Nanobody mutations against a cytosolic protein from Bacillales

Target sequence: MKNLYDVMQLLKRYGTVIYTADYTADLGLMEEEIKELYRLQFITAKEFSTALLILRHQRSEYDKK

Starting nanobody, numbered sequentially along the chain: EVQLVESGGGLVQPGGSLRLSCAASGGTISNAIMGWFRQAPGKEREFVAAINTGNGATAYADSVKGRFTISADNSKNTAYLQMNSLKPEDTAVYYCAKLRSGGQWDWGQGTLVTVSS

Modelled complex:
């Protein structure tokens, strides 16, 4: 898992598609869903930690603009 | 390596019910993630439901919430999909799946469900 596309594919594994006109809102919704999938044990600890790092990096890069 | 065989598909009227079965062999469904997907003609395969057989947690696509129920019986090595309040839009080939450790699904052969108005 290397980038935002891979996080979106992880969410799509269980039918979640997050796409609005608001990029930072989308990142927040993705993070919340990743947390819920981990709480329910539908994803591994490695998938969880890697997905969170990618999402937070994407937000950090966006905020530098 | 697991083999998955779906059954229970058929023709049903709108508003009707069907129960799909997925019998596993060559491996166990215990402590696994089992899923149901469907593919309508001309469309991509889409997620329907999943169950974590270790803790009983479930997930559903929004389009089937409240109408479909996934379950598993570890003693029979079988997963189920109870489909209620069926609509013509539910017409598809339904596939059972088991999630592999690498994050890819192992697929069954599919069972056809036709909901005819």
């Amino acid at each position: 898992m290397k980038n935002l596309y891979d996080v979106m594919q992880l969410l799509k594994r269980y039918g979640t598609v997050i796409y609005t006109a608001d990029y930072t809102a989308d990142l927040g919704l993705m993070e919340e869903e990743i947390k819920e999938l981990y709480r329910l044990q539908f994803i591994t600890a490695k998938e969880f930690s890697t997905a969170l790092l990618i999402l937070r990096h994407q937000r950090s890069e966006y905020d530098k603009k | 390596e697991v083999q998955l065989v779906e059954s229970g598909g058929g023709l049903v009227q709108p508003g009707g019910s069907l129960r799909l079965s997925c019998a596993a062999s060559g491996g166990t469904i215990s402590n696994a993630i089992m899923g149901w997907f469907r593919q309508a003609p001309g469309k991509e395969r889409e997620f329907v439901a999943a169950i974590n057989t270790g803790n009983g947690a479930t997930a559903y696509a929004d389009s089937v919430k409240g109408r479909f129920t996934i379950s598993a019986d570890n003693s029979k090595n079988t997963a189920y999909l109870q489909m209620n309040s069926l609509k013509p839009e539910d017409t598809a080939v339904y596939y059972c799946a088991k999630l592999r450790s690498g994050g890819q699904w192992d697929w069954g052969q599919g069972t056809l469900v036709t909901v005819s108005s």

Every structure and every effect on binding described here is a computer prediction, with no measurement behind it.

1. What does I33L/N55Y, in CDR1 and CDR2, do to the starting nanobody? Result: The design is predicted to bind far worse, and the starting sequence remains the template, the best design so far. In that template, binder I33 lies against target Y14 and F42, while binder N55 hydrogen-bonds to the backbone of target L40. The mutant cannot be placed reliably on the target. Leucine branches differently from isoleucine and tyrosine is much larger than asparagine, so either could disturb the fit.

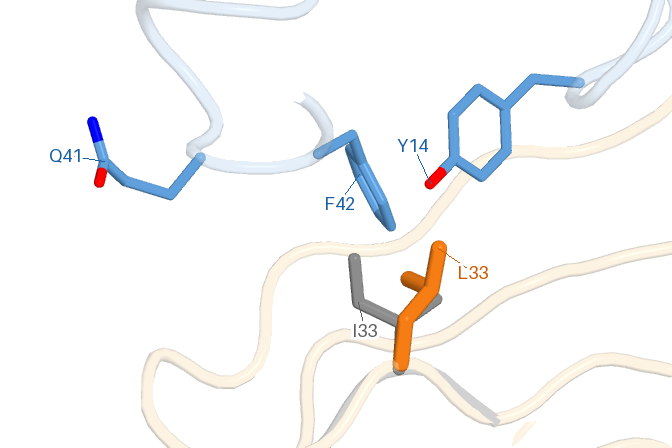
I33L overlaid on the template's pose near target Y14, Q41 and F42, with the old side chain in gray, the new one in orange and target residues in blue. In every panel, a dashed line is a polar contact in that particular model; the discussion ignores those that don't recur across predictions.

2. How does A59I/L99W, in CDR2 and CDR3, compare? Result: The modelled interface improves greatly, and this design becomes the template. Binder A59 reached only target F42, whereas I59 touches both Y14 and F42, and binder A50 now meets F42 too. At binder position 99, tryptophan rests against target R13 as leucine did. Extra hydrophobic contact with the aromatic rings is a plausible source of the gain, but this design alone cannot separate the two mutations.

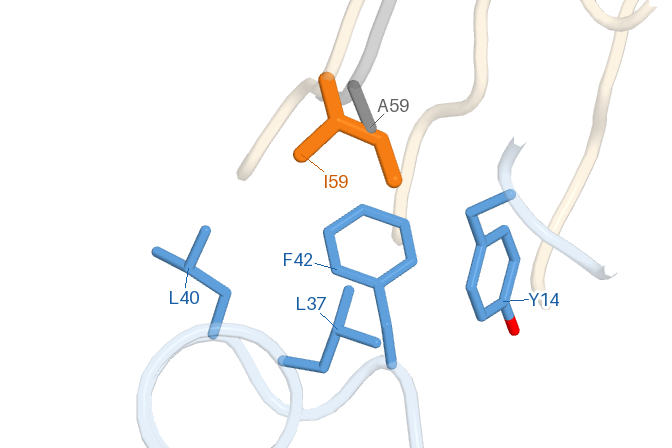
A59I with target Y14, L37, L40 and F42.

3. What happens with A57I in CDR2? Result: This design ranks far worse than the template. Binder A57 sets its methyl group against target L40 and F42, and with isoleucine there the model finds no convincing arrangement of the complex. Although these neighbours are hydrophobic, the space beside them may be too tight for a larger side chain.

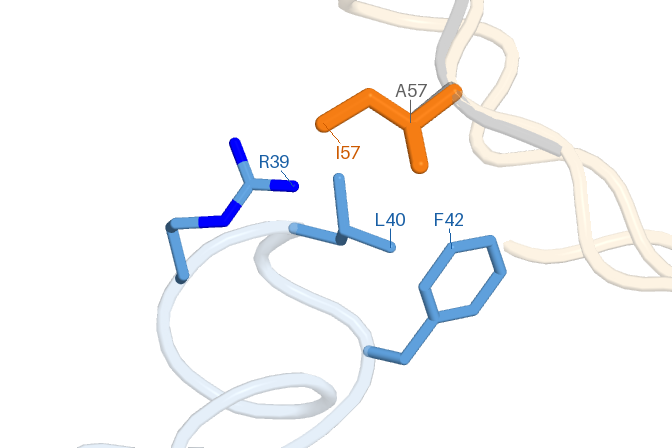
A57I overlaid on the template's pose, with target R39, L40 and F42.

4. What is the effect of I51R/N52F, at adjacent CDR2 positions? Result: The pair is expected to hurt binding badly. Binder I51 only grazes target F42, but binder N52 sits against that ring and hydrogen-bonds to the backbone of target Q41. The mutant's position on the target is uncertain. A phenylalanine side chain cannot make that bond, and arginine puts a charge where a hydrophobic residue may support the loop, so either could be responsible.

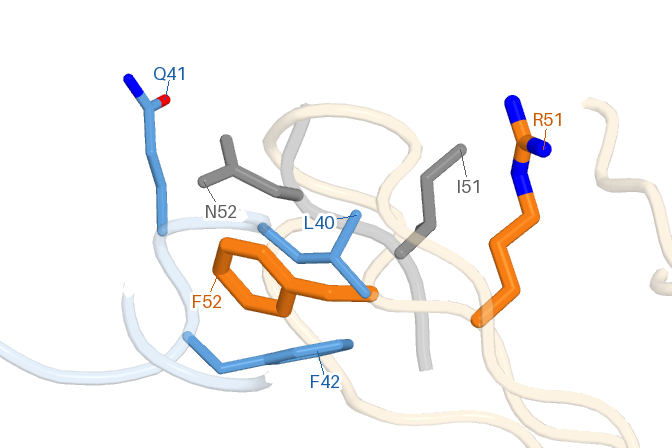
I51R/N52F with target L40, Q41 and F42.

5. How does I59V fare in CDR2? Result: Predicted binding is far worse. Binder I59 spans target Y14 and F42, and the valine design yields no dependable model of the complex. Valine keeps isoleucine's branch near the backbone and is just one carbon shorter. The contacts do not explain so large a loss, since the even smaller alanine gave a defined complex in the starting nanobody.

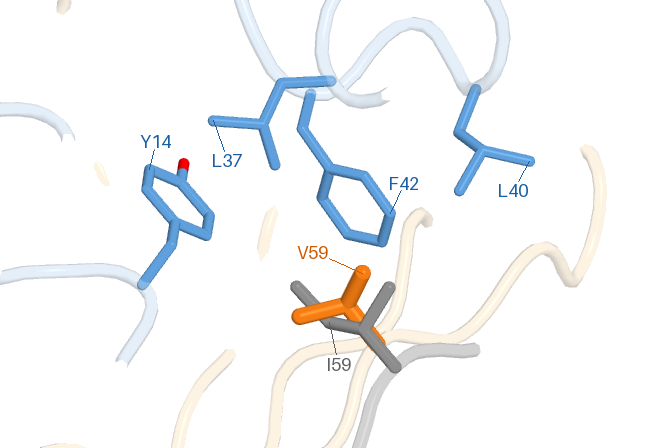
I59V with target Y14, L37, L40 and F42.

6. What about I59M at the same position? Result: This design also ranks far worse, and the template keeps I59. Methionine is hydrophobic and close to isoleucine in volume, yet no trustworthy pose emerges to show whether it reaches target Y14 and F42. It is unbranched and more flexible, which suggests that shape matters here as well as hydrophobicity.

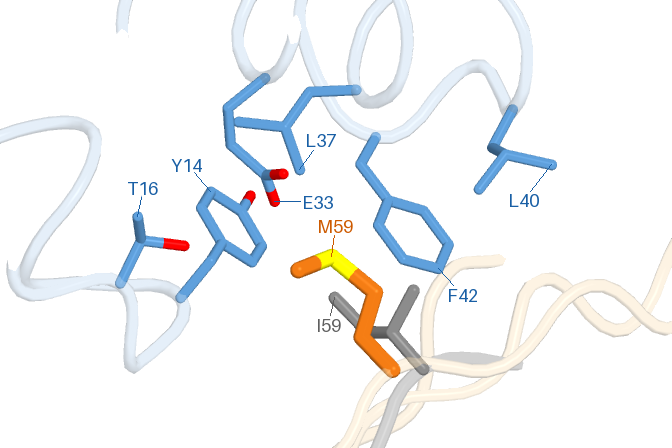
I59M with target Y14, T16, E33, L37, L40 and F42.

7. What follows from A50L/W105L, in CDR2 and CDR3? Result: The modelled interface deteriorates sharply. In the template, binder A50 touches target Y14 and F42, and binder W105 lies along target R13 and Y14. The mutant has no well-defined binding position. Leucine could crowd the rings at position 50 or supply too little surface at position 105, and the two effects cannot be told apart.

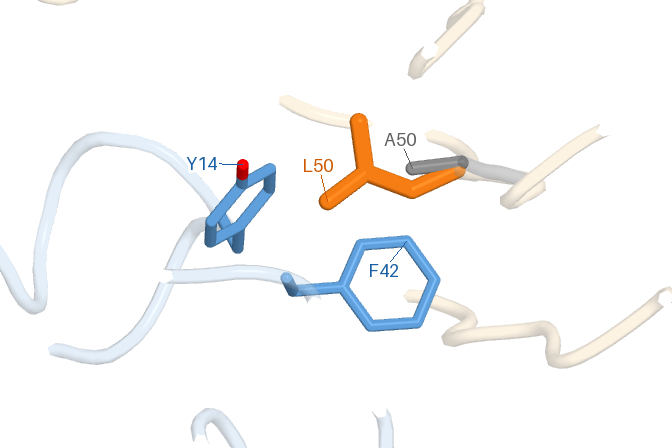
A50L overlaid on the template's pose, with target Y14 and F42.

8. How does the nanobody respond to N52Q in CDR2? Result: It is predicted to bind far worse, with no reliable placement on the target. Glutamine keeps the amide of binder N52 but carries it one carbon farther out. Hydrogen bonds depend closely on distance and angle, so the longer side chain may be unable to meet the backbone of target Q41 while also fitting against F42.

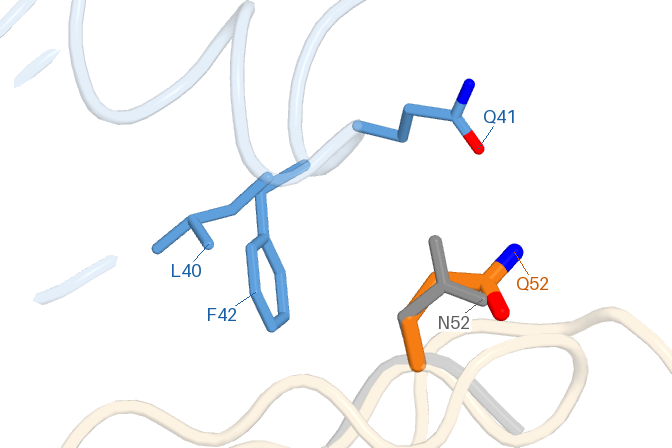
N52Q overlaid on the template's pose, with target L40, Q41 and F42.

9. Where does I51V/W105Y, in CDR2 and CDR3, stand? Result: It ranks far worse than the template. Binder V51 brushes target F42 just as I51 did. Binder Y105 keeps tryptophan's contact with target R13 but loses Y14, while binder W99 now touches Y14 and hydrogen-bonds to it. Those new contacts evidently do not make up the difference. The smaller ring at position 105 is a possible cause, though I51V may contribute.

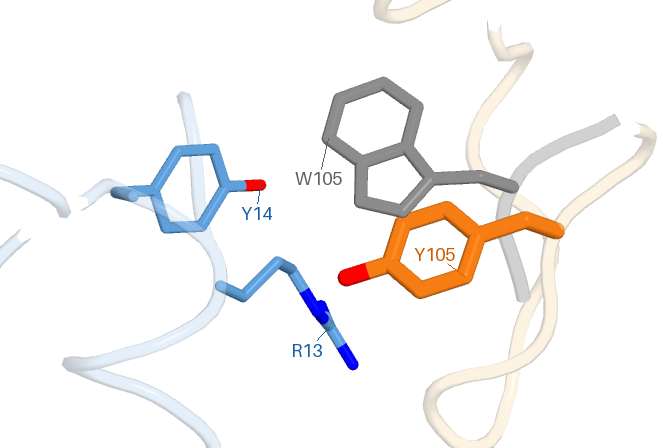
W105Y with target R13 and Y14.

10. What does I33E/I59V, in CDR1 and CDR2, bring? Result: Binding is expected to suffer heavily, and the model cannot settle on a complex. Both binder isoleucines lie against target Y14 and F42 in the template. A charged glutamate is costly to bury beside aromatic rings, but I59V had a similar outcome by itself in design 5, so this says little about I33E.

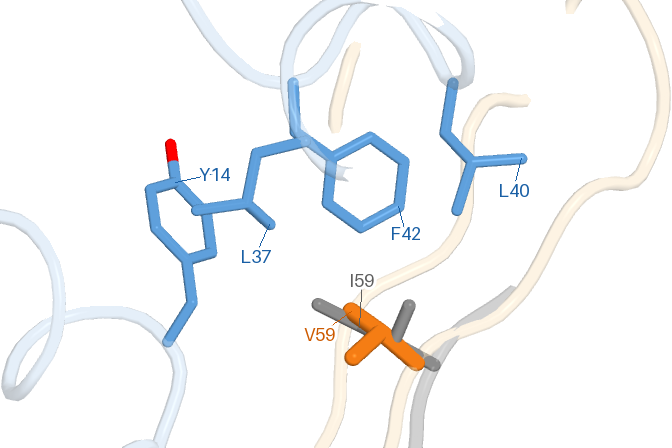
I59V with target Y14, L37, L40 and F42.

11. How does A57V in CDR2 turn out? Result: The design ranks far worse. Valine is a smaller step up from alanine than isoleucine was, yet the binding pose is again uncertain. Both replacements branch right next to the backbone, so the outcomes suggest that binder A57 sits too close to target L40 and F42 to allow that bulk.

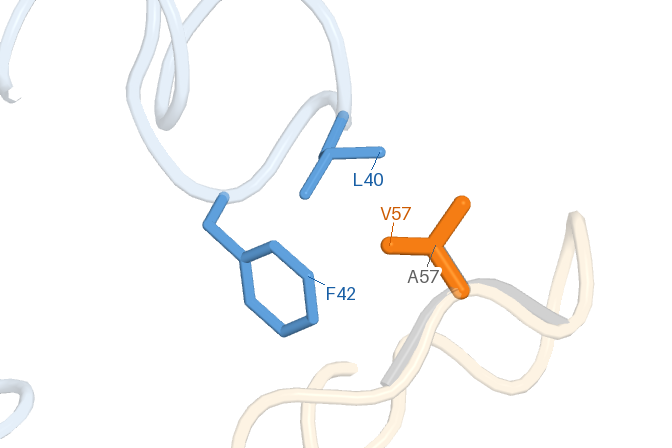
A57V overlaid on the template's pose, with target L40 and F42.

12. What happens when W99L restores the original CDR3 residue? Result: The design is predicted to bind better and becomes the template. Binder L99 lies against target R13, as W99 did, so the contacts do not reveal why leucine is preferred. The new template differs from the starting nanobody only by A59I, which assigns the gain in design 2 to that mutation.

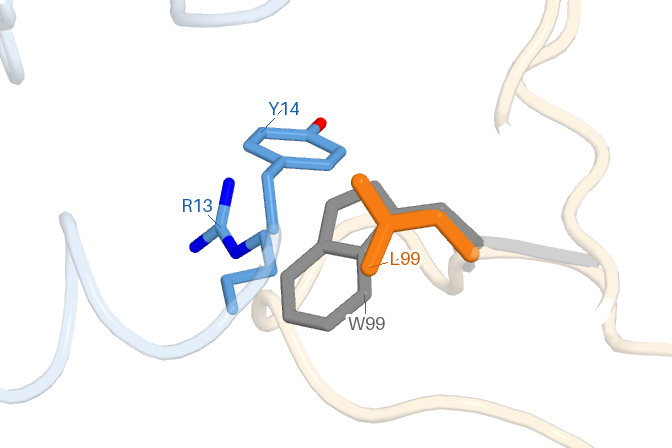
W99L with target R13 and Y14.

13. What does N55D do in CDR2? Result: The modelled interface deteriorates severely. In the current template, binder N55 hydrogen-bonds to the backbone of target L40 and to target Q41. D55 makes only glancing contact with them, and binder A57 loses its contact with L40. Aspartate has nearly the same shape as asparagine but is negatively charged and lacks the amide NH2, so this site probably needs a hydrogen-bond donor.

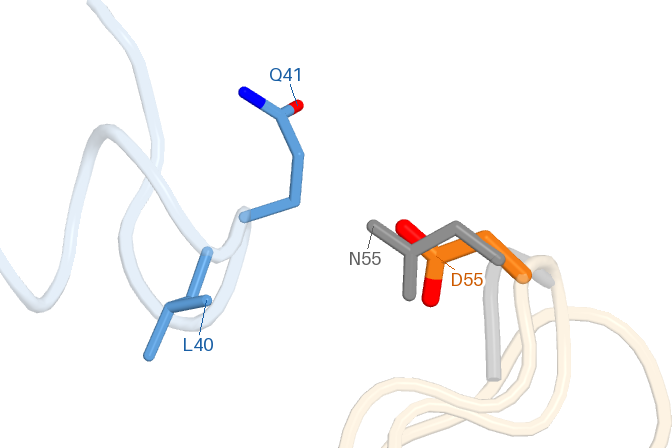
N55D with target L40 and Q41.

14. How does I59T in CDR2 compare with the template? Result: It ranks worse. Binder T59 still touches target Y14 and F42, but it is smaller and presents a polar hydroxyl, so it may fit the rings less well. That cannot be the whole story, because nonpolar valine fell further behind its own template, which carried W99. The contacts leave this difference unexplained.

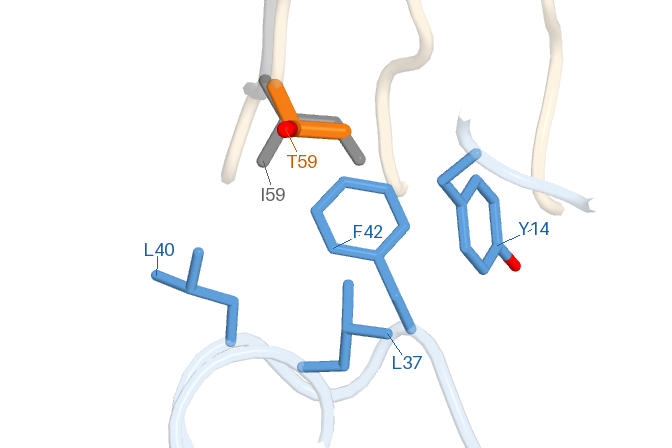
I59T with target Y14, L37, L40 and F42.

15. What is the effect of I51L in CDR2? Result: Predicted binding is essentially unchanged, and the template keeps I51. Either binder side chain only skims target F42. A position so peripheral to the interface can apparently exchange one hydrophobic residue for another of the same size at little cost.

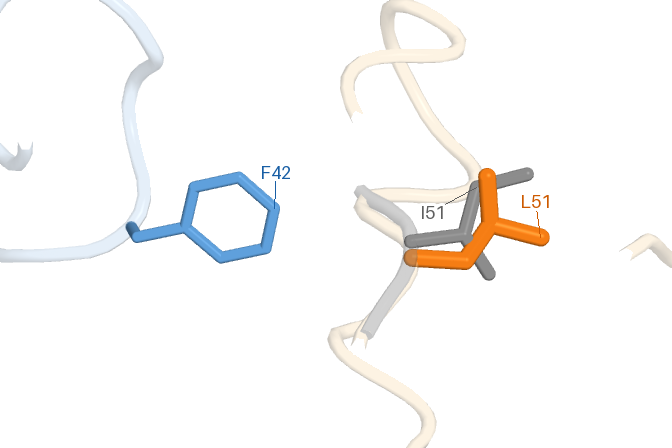
I51L with target F42.

16. What comes of I33W in CDR1? Result: The mutation is expected to hurt binding greatly. The nanobody adopts a different pose, in which binder W33 lies against target L29 and E32 and hydrogen-bonds to target E33, in place of isoleucine's contacts with Y14 and F42. The large indole ring probably does not fit the original site, and its new contacts belong to a less favorable arrangement.

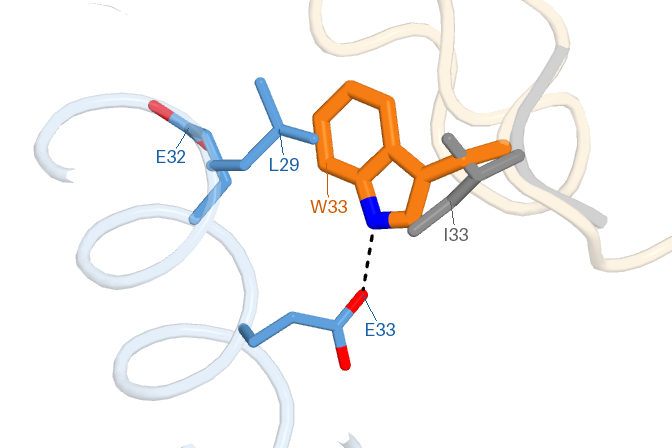
I33W, with the old binder overlaid on the new pose, beside target L29, E32 and E33.

17. How does I59F in CDR2 perform? Result: The design is predicted to bind far worse. Binder F59 keeps target Y14 and F42 and reaches target L37 as well, but binder I33 loses its contact with Y14. The rigid ring may shift the neighbouring packing, a reminder that reaching more of the target need not improve the overall fit.

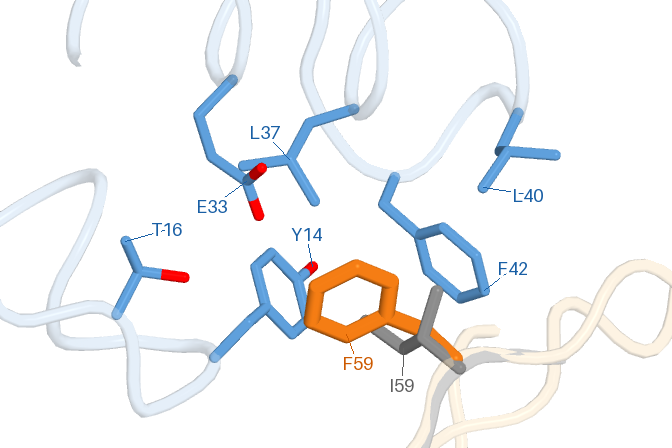
I59F with target Y14, T16, E33, L37, L40 and F42.

18. What does I33H change in CDR1? Result: It ranks far worse than the template. Binder H33 still touches target F42, but a hydrogen bond to target Y14 replaces isoleucine's hydrophobic contact, and binder A50 no longer meets F42. The flat, polar ring seems to fill this space less well than isoleucine, and the hydrogen bond does not compensate.

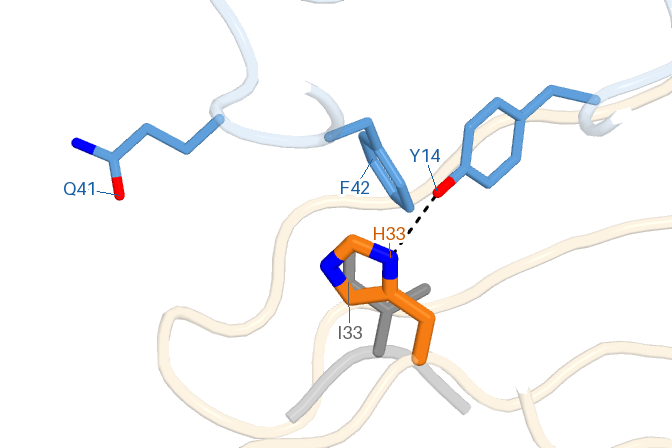
I33H with target Y14, Q41 and F42.

The best design overall is design 12, which carries only A59I, ranks far better than the starting nanobody and has a confidently predicted interface.

Final sequence: EVQLVESGGGLVQPGGSLRLSCAASGGTISNAIMGWFRQAPGKEREFVAAINTGNGATIYADSVKGRFTISADNSKNTAYLQMNSLKPEDTAVYYCAKLRSGGQWDWGQGTLVTVSS

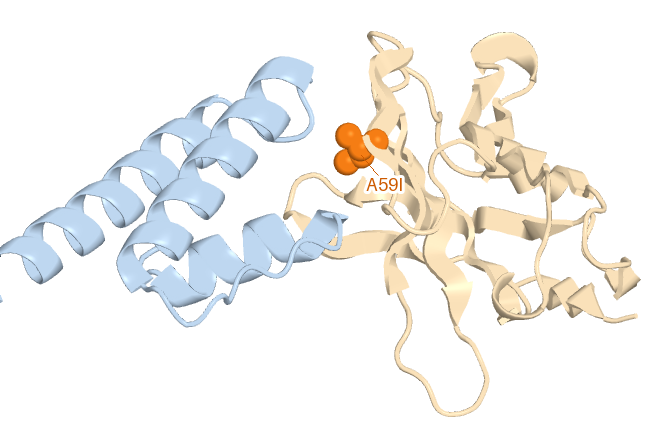
The whole final complex, with the target in pale blue, the binder in pale orange and the side chain that differs from the start, I59, as orange spheres.

What does this target want from a binder? The predictions favor a close hydrophobic fit around target Y14, in a helix, and F42, in a loop. Binder I33, A50 and I59 touch both rings, framework F47 covers Y14 and G15, and A57 meets L40 and F42. Isoleucine is the best residue tried at positions 33 and 59, and a small alanine at 57. Binder position 51 tolerates leucine as well as isoleucine.

Along target L40 and Q41, the predictions favor short, neutral amides, with binder N52 and N55 hydrogen-bonding to the backbone and N55 also bonding to Q41. At target R13, they favor leucine over tryptophan at binder position 99, alongside a backbone hydrogen bond from G103 and the broad ring of W105, which also touches Y14. A50 and W105 are sensible to keep, although they were only changed in double mutants.

The changes to avoid, according to the predictions, are tryptophan or histidine at binder position 33, a longer amide at 52, a negative charge at 55, branched bulk at 57, and valine, methionine, threonine or phenylalanine in place of I59.